Interviewer: What surface of the target does the binder cover?

Designer: The nanobody lies across a helical face, the adjoining strands and nearby loops of a bacterial DUF4279 domain-containing protein. Every structure and binding effect here is computed rather than measured.

Interviewer: The target sequence is: MDISGSFIFSIKDKRLNFKNIEDNLHIEPTKLIKKGQMVGKLKNFEAPFDIWSFEISITDYKNFFNDLLNLLELLNPYSQYIKEISLNYENVTIDCYLRTKYGQIGFQMDNKIINKLANLGLSLNYHILSYGEAAD

The starting nanobody, numbered sequentially along its chain, is: QVQLVESGGGLVQPGGSLRLSCAASGSISSLQPIGWYRQAPGEQRESVASMFKDGFIYYADSVKGRFTISRDNAKNTVALQMNSLKPEDTAVYYCHALDISRRRLSSYWGQGTQVTVSS

Predicted complex (target, then binder):
């Protein structure tokens, strides 16, 4: 089954303390965006928030569970810090972007993943783009 | 691509000490973090200690002050010095590393080494 996409752990607020994040979260960000910065493929959209983010790719269905689990394991040592900033910043979440050519896909959120998200105090948001093709 | 091999487990009395070692093969320059997990019978595997590339070190609350993680980059080894051992430290200890490469996280696990703390 062909799916693709990404998991993105992100910290968003109208004003982030980027130095504090770098001092307490020892993960190199994939992207840093400042409010007002022009973004998007055509650089035609003004960023409404400061953003610190770390992105990993999803290349196929079989790796979906393990990719998410590995991301949660990377974040686990920072659980206290993540909970703290979640109280102080507008949005601290994991976003999952999925693309599929088919009208239907299925995947499981098992108890292990749910418990790890809860222990980190994180929501997981899904953004699914389906092209609606019938299975051959 | 990276192989991890643990050693140093065994049987020890409460209050004793053990030193675990993890030898890595292959490239470890992109590993972040590398460290130790443990799993007691009937329990889920839990993080014990992790070392990040920038020198940040994580310890689980249950082992802080008793365990020390260290790294020897020349020998491609990571060690866990375990002091003041308690029966509740009894578990299989696993070396674990995450490799961040080309927007992917890859997980590598050793085979595990048994630590038993018993009178």
């Amino acid at each position: 089954m062909d799916i693709s996409g990404s998991f993105i752990f992100s910290i968003k607020d109208k004003r982030l303390n980027f130095k504090n994040i770098e001092d307490n979260l020892h993960i190199e960000p994939t992207k840093l965006i400042k409010k007002g910065q022009m973004v998007g493929k055509l650089k035609n959209f003004e960023a409404p928030f400061d953003i610190w983010s770390f992105e990993i790719s999803i290349t196929d269905y079989k790796n979906f569970f393990n990719d998410l689990l590995n991301l949660l394991e990377l974040l686990n040592p920072y659980s206290q810090y993540i909970k703290e900033i979640s109280l102080n910043y507008e949005n601290v979440t994991i976003d999952c972007y999925l693309r599929t050519k088919y009208g239907q896909i299925g995947f499981q959120m098992d108890n292990k993943i749910i418990n790890k998200l809860a222990n980190l105090g994180l929501s997981l948001n899904y953004h699914i783009l389906s092209y609606g093709e019938a299975a051959d | 691509q990276v192989q991890l091999v643990e050693s140093g487990g065994g049987l020890v009395q409460p209050g004793g000490s053990l030193r675990l070692s993890c030898a890595a093969s292959g490239s470890i320059s992109s590993l972040q973090p590398i460290g130790w997990y443990r799993q007691a019978p009937g329990e889920q595997r839990e993080s014990v200690a992790s070392m990040f590339k920038d020198g940040f070190i994580y310890y689980a609350d249950s082992v802080k002050g008793r365990f020390t993680i260290s790294r020897d980059n020349a020998k491609n080894t990571v060690a866990l010095q375990m002091n003041s051992l308690k029966p509740e430290d009894t578990a299989v200890y696993y070396c674990h590393a995450l490799d961040i490469s080309r927007r992917r996280l890859s997980s590598y696990w050793g085979q595990g080494t048994q630590v038993t703390v018993s009178s």

Is R103E, in the nanobody's CDR3, predicted to be an improvement?

Designer: No, a large step backward. R103 makes a backbone-to-backbone hydrogen bond with target S57, whereas the mutant has no reliable pose. A negative charge may be unwelcome on a surface that includes target E55 and D67.

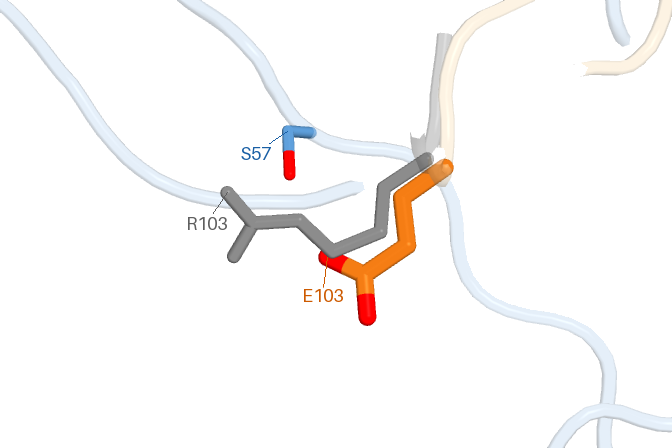
R103E near target S57, with the old side chain gray, the new one orange and target residues blue. Each close-up shows one of several predicted models, with close polar atoms joined by dashes; the text goes by what most predictions agree on, which may be fewer bonds.

Interviewer: Does F56S, in CDR2, improve predicted binding?

Designer: No, it's a step backward. F56 rests against target H26 and Y78, and with serine the placement becomes uncertain. Serine is probably too small and polar to replace the ring.

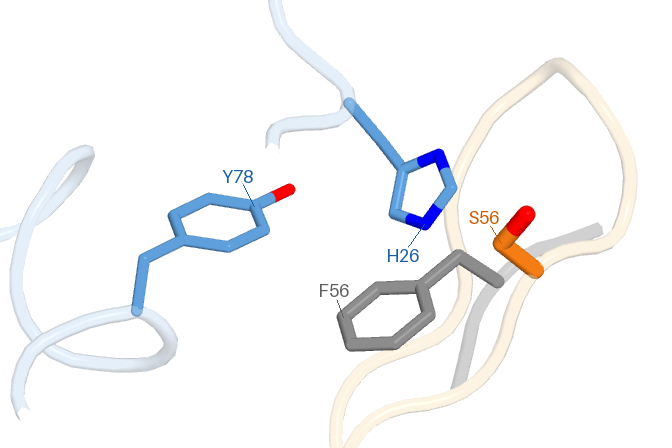
F56S with target H26 and Y78.

Interviewer: Can R103G be regarded as beneficial?

Designer: No, it is predicted to be inconsequential. Glycine keeps the backbone bond to target S57, and binder L98 gains contact with target E73. Arginine appears dispensable, so glutamate's penalty probably reflects more than its removal. The starting design remains the current lead.

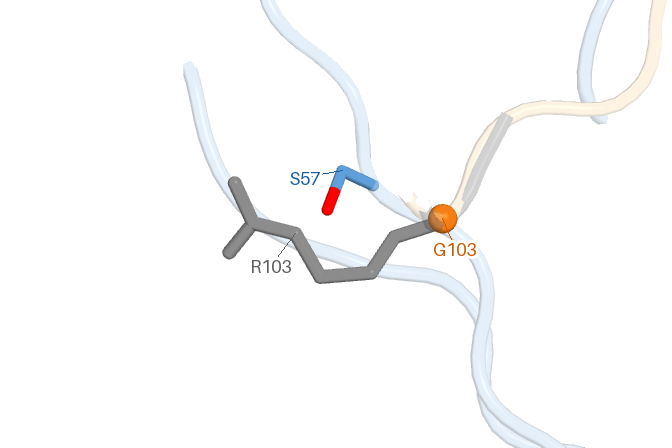
R103G with target S57.

Interviewer: True or false: S107K, in CDR3, is predicted to bind less tightly.

Designer: True, much less tightly. S107 only grazes target N70, and the lysine variant finds no convincing pose. A long side chain may not fit there.

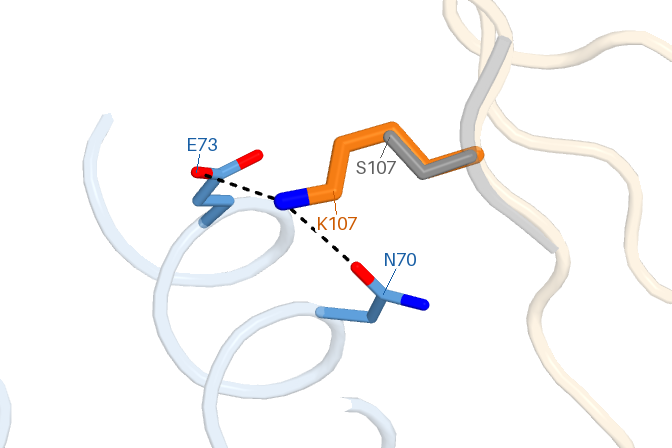
S107K with target N70 and E73.

Interviewer: Is predicted binding diminished by S107D?

Designer: Yes, greatly. Again, a light touch on target N70 gives way to an uncertain pose. Both charges fare badly, which suggests a problem with size or with burying any charge.

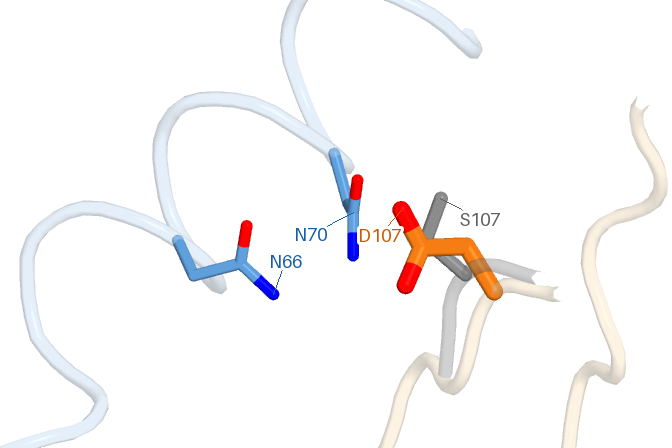
S107D with target N66 and N70.

Interviewer: Is L98F, also in CDR3, predicted to improve on the current lead?

Designer: Yes, a clear improvement, and it becomes the current lead. Leucine contacts target N70 and L74, while phenylalanine also reaches E73, plausibly covering the helix more fully. Binder P33 now touches target L74, although binder Q32 loses its hydrogen bond to the target's H26 backbone.

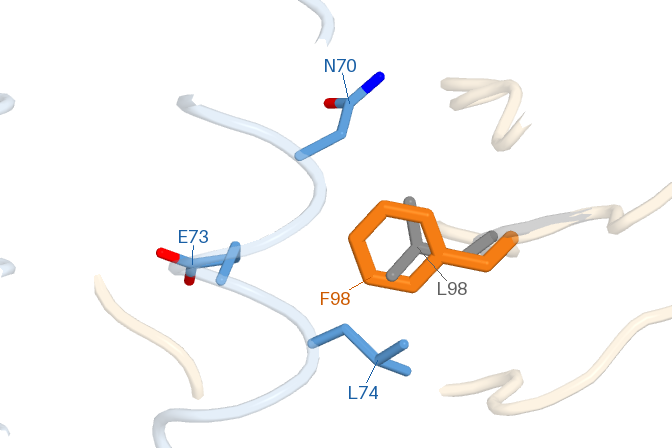
L98F with target N70, E73 and L74.

Interviewer: Is S101R, in the same loop, an improvement?

Designer: No, it's predicted to be on par, and serine stays. Neither residue keeps a steady contact with the target, so the added charge seems to have no partner.

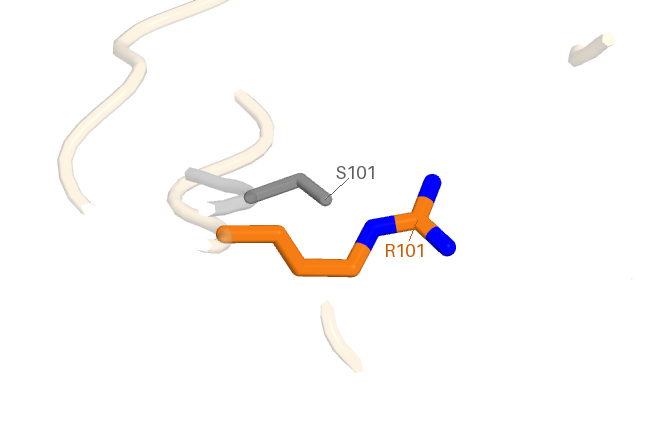
S101R, with no target residue close enough to draw.

Interviewer: Would F98M be beneficial?

Designer: No, the predicted difference is negligible. Methionine covers the same target residues, N70, E73 and L74, suggesting that nonpolar reach matters more than aromaticity. The current lead keeps F98.

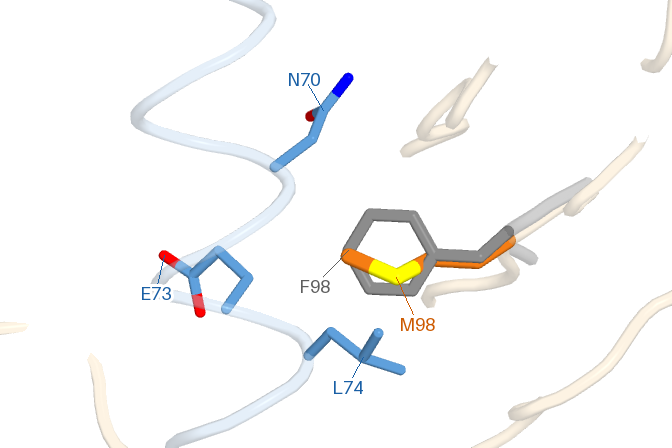
F98M with target N70, E73 and L74.

Interviewer: True or false: F56L weakens predicted binding.

Designer: True, by a wide margin. Leucine keeps target H26 but loses Y78. Hydrogen bonds also disappear between binder Y37 and target E73, and between binder D54 and target H26. Hydrophobicity alone seems insufficient here.

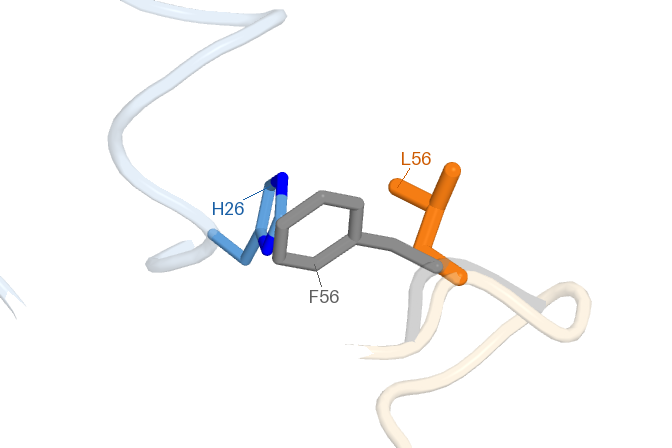
F56L with target H26, the old binder laid onto the new pose.

Interviewer: Is binding expected to diminish with F98Y?

Designer: Yes, sharply. Tyrosine hydrogen-bonds to the backbone of target N70 and still touches L74, but leaves E73. Binder Y37 loses its bond to target E73, and binder L105 its backbone bond to target N70. Accommodating the hydroxyl may disturb these neighbors.

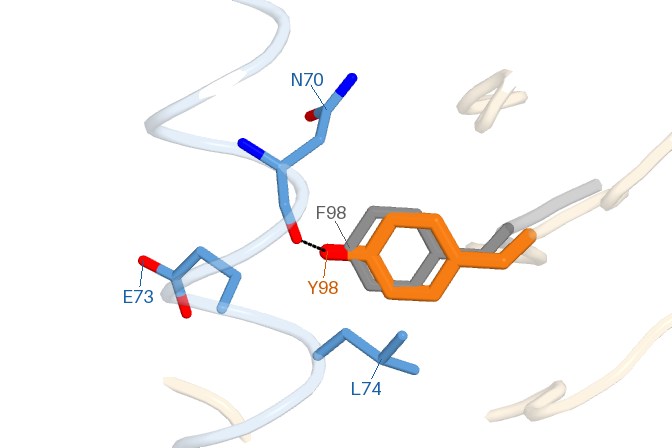
F98Y with target N70, E73 and L74.

Interviewer: Is K53F, in CDR2, predicted to be an improvement?

Designer: No, a major step backward. Lysine has no lasting target contact, whereas phenylalanine settles against target H26, I27 and E28. However, binder F56 leaves target Y78, binder Y58 leaves target P77, and binder Y37 loses its bond to target E73. The new contacts may pull the nanobody out of position.

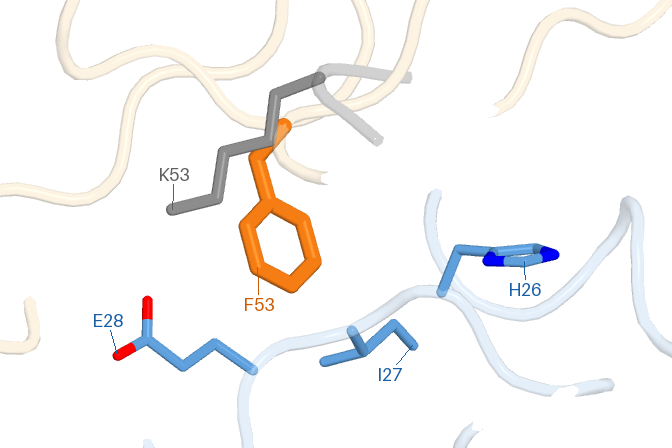
K53F with target H26, I27 and E28.

Interviewer: Does F56N improve on the current lead?

Designer: No, it's predicted to be far worse. Asparagine touches target H26 but not Y78, and binder Y37 again loses its bond to target E73. Together with serine and leucine, this suggests that spanning both target rings takes a broad aromatic side chain.

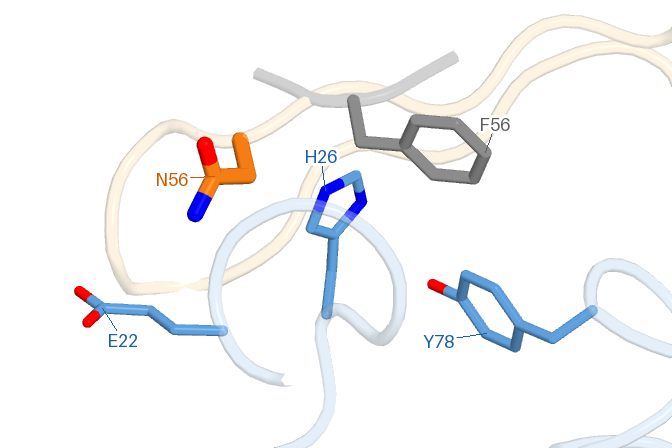
F56N with target E22, H26 and Y78.

Interviewer: Can P33S, in CDR1, be regarded as beneficial?

Designer: Yes, the predicted benefit is large, and it joins L98F in the current lead. Proline touches target L74, while serine makes no steady contact, so the contacts don't explain the gain. Removing proline's backbone constraint might let the loop settle better.

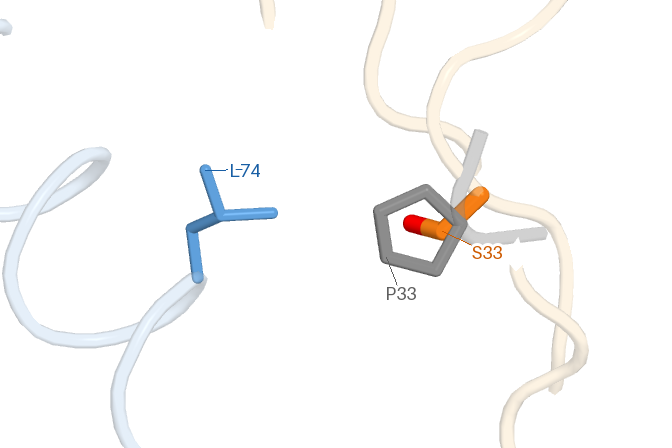
P33S with target L74.

Interviewer: True or false: the F98R variant is expected to bind less tightly.

Designer: True, far less tightly. Arginine keeps target E73 and L74 but loses N70, and binder Y37 no longer rests on E73. Binder Q32, R104 and S107 gain contacts with target L74, T59 and N70, respectively, without compensating. Like tyrosine's hydroxyl, the charged tip probably suits this spot poorly.

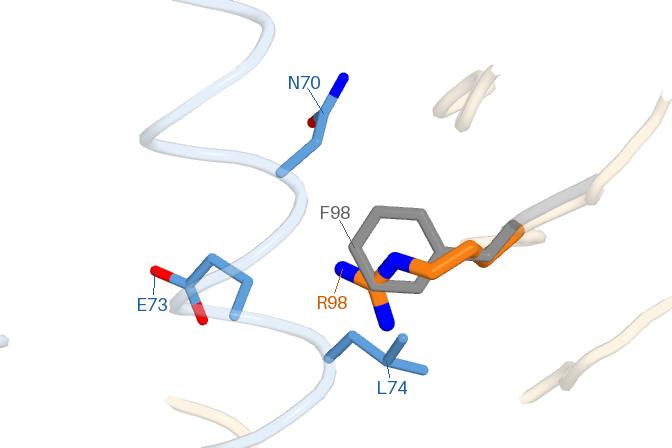
F98R with target N70, E73 and L74.

Interviewer: Does S107Q diminish predicted binding?

Designer: Yes, severely. Where serine brushes target N70, glutamine presses against it and forms a hydrogen bond. Binder Q32 regains its bond to the target's H26 backbone, but binder Y37 loses its packing on target E73. Since lysine, aspartate and neutral glutamine are all larger than serine, crowding is a plausible common cause.

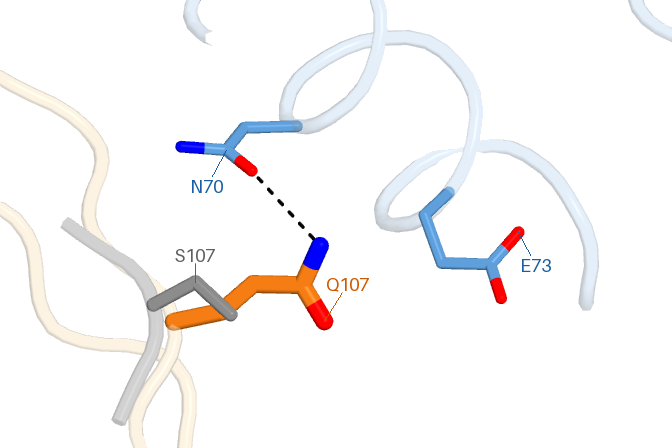
S107Q with target N70 and E73.

Interviewer: Is D54S, in CDR2, predicted to be an improvement?

Designer: No, roughly equal, so aspartate stays. Both residues touch target H26 and hydrogen-bond to it, suggesting that a small polar group suffices without a charge.

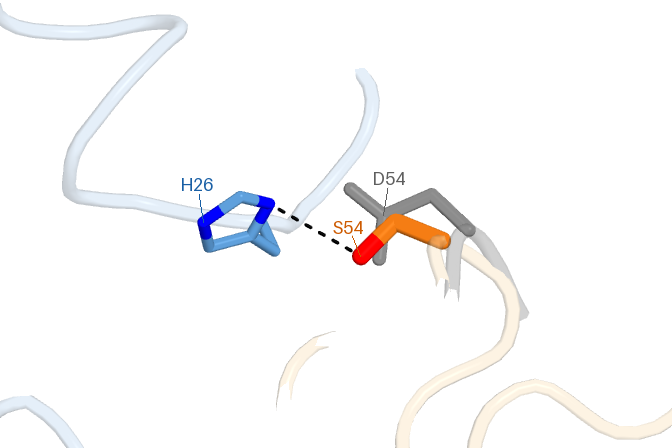
D54S with target H26.

Interviewer: Which design comes out best?

Designer: The one carrying L98F and P33S. It is predicted to bind far better than the start, with a confidently modelled interface.

Its sequence is: QVQLVESGGGLVQPGGSLRLSCAASGSISSLQSIGWYRQAPGEQRESVASMFKDGFIYYADSVKGRFTISRDNAKNTVALQMNSLKPEDTAVYYCHAFDISRRRLSSYWGQGTQVTVSS

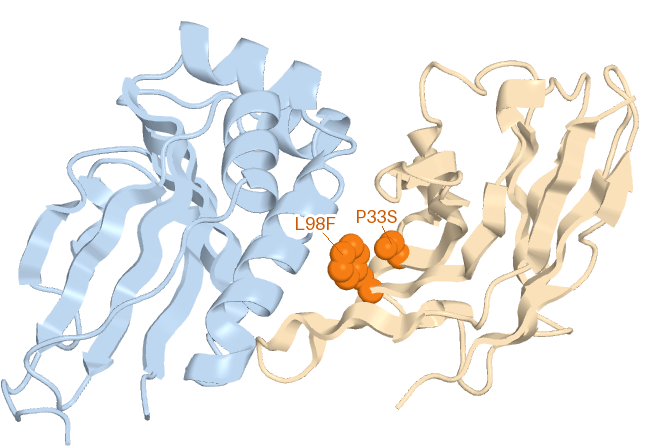
The final complex, target pale blue and binder pale orange, with side chains that differ from the start as orange spheres.

Interviewer: What does this target want from a binder?

Designer: On the target helix around N70, E73 and L74, the predictions favor a large nonpolar side chain at binder position 98, either phenylalanine or methionine. Binder L105 packs alongside and bonds to target N70 through its backbone, while framework Y37 hydrogen-bonds to target E73, a link missing from several poorer variants.

Over the target's H26, P77 and Y78, they favor phenylalanine at binder position 56, supported by the aromatic F52 and Y58, with aspartate or serine at 54 bonding to H26. Along the strands, binder I100 covers target F54, and binder position 103 pairs with target S57 through its backbone, tolerating arginine or glycine.

They also favor serine over proline at binder position 33, and a small residue at 107. They disfavor glutamate at 103, tyrosine or arginine at 98, and phenylalanine at 53. Added contacts tend to be a poor trade when they displace established ones.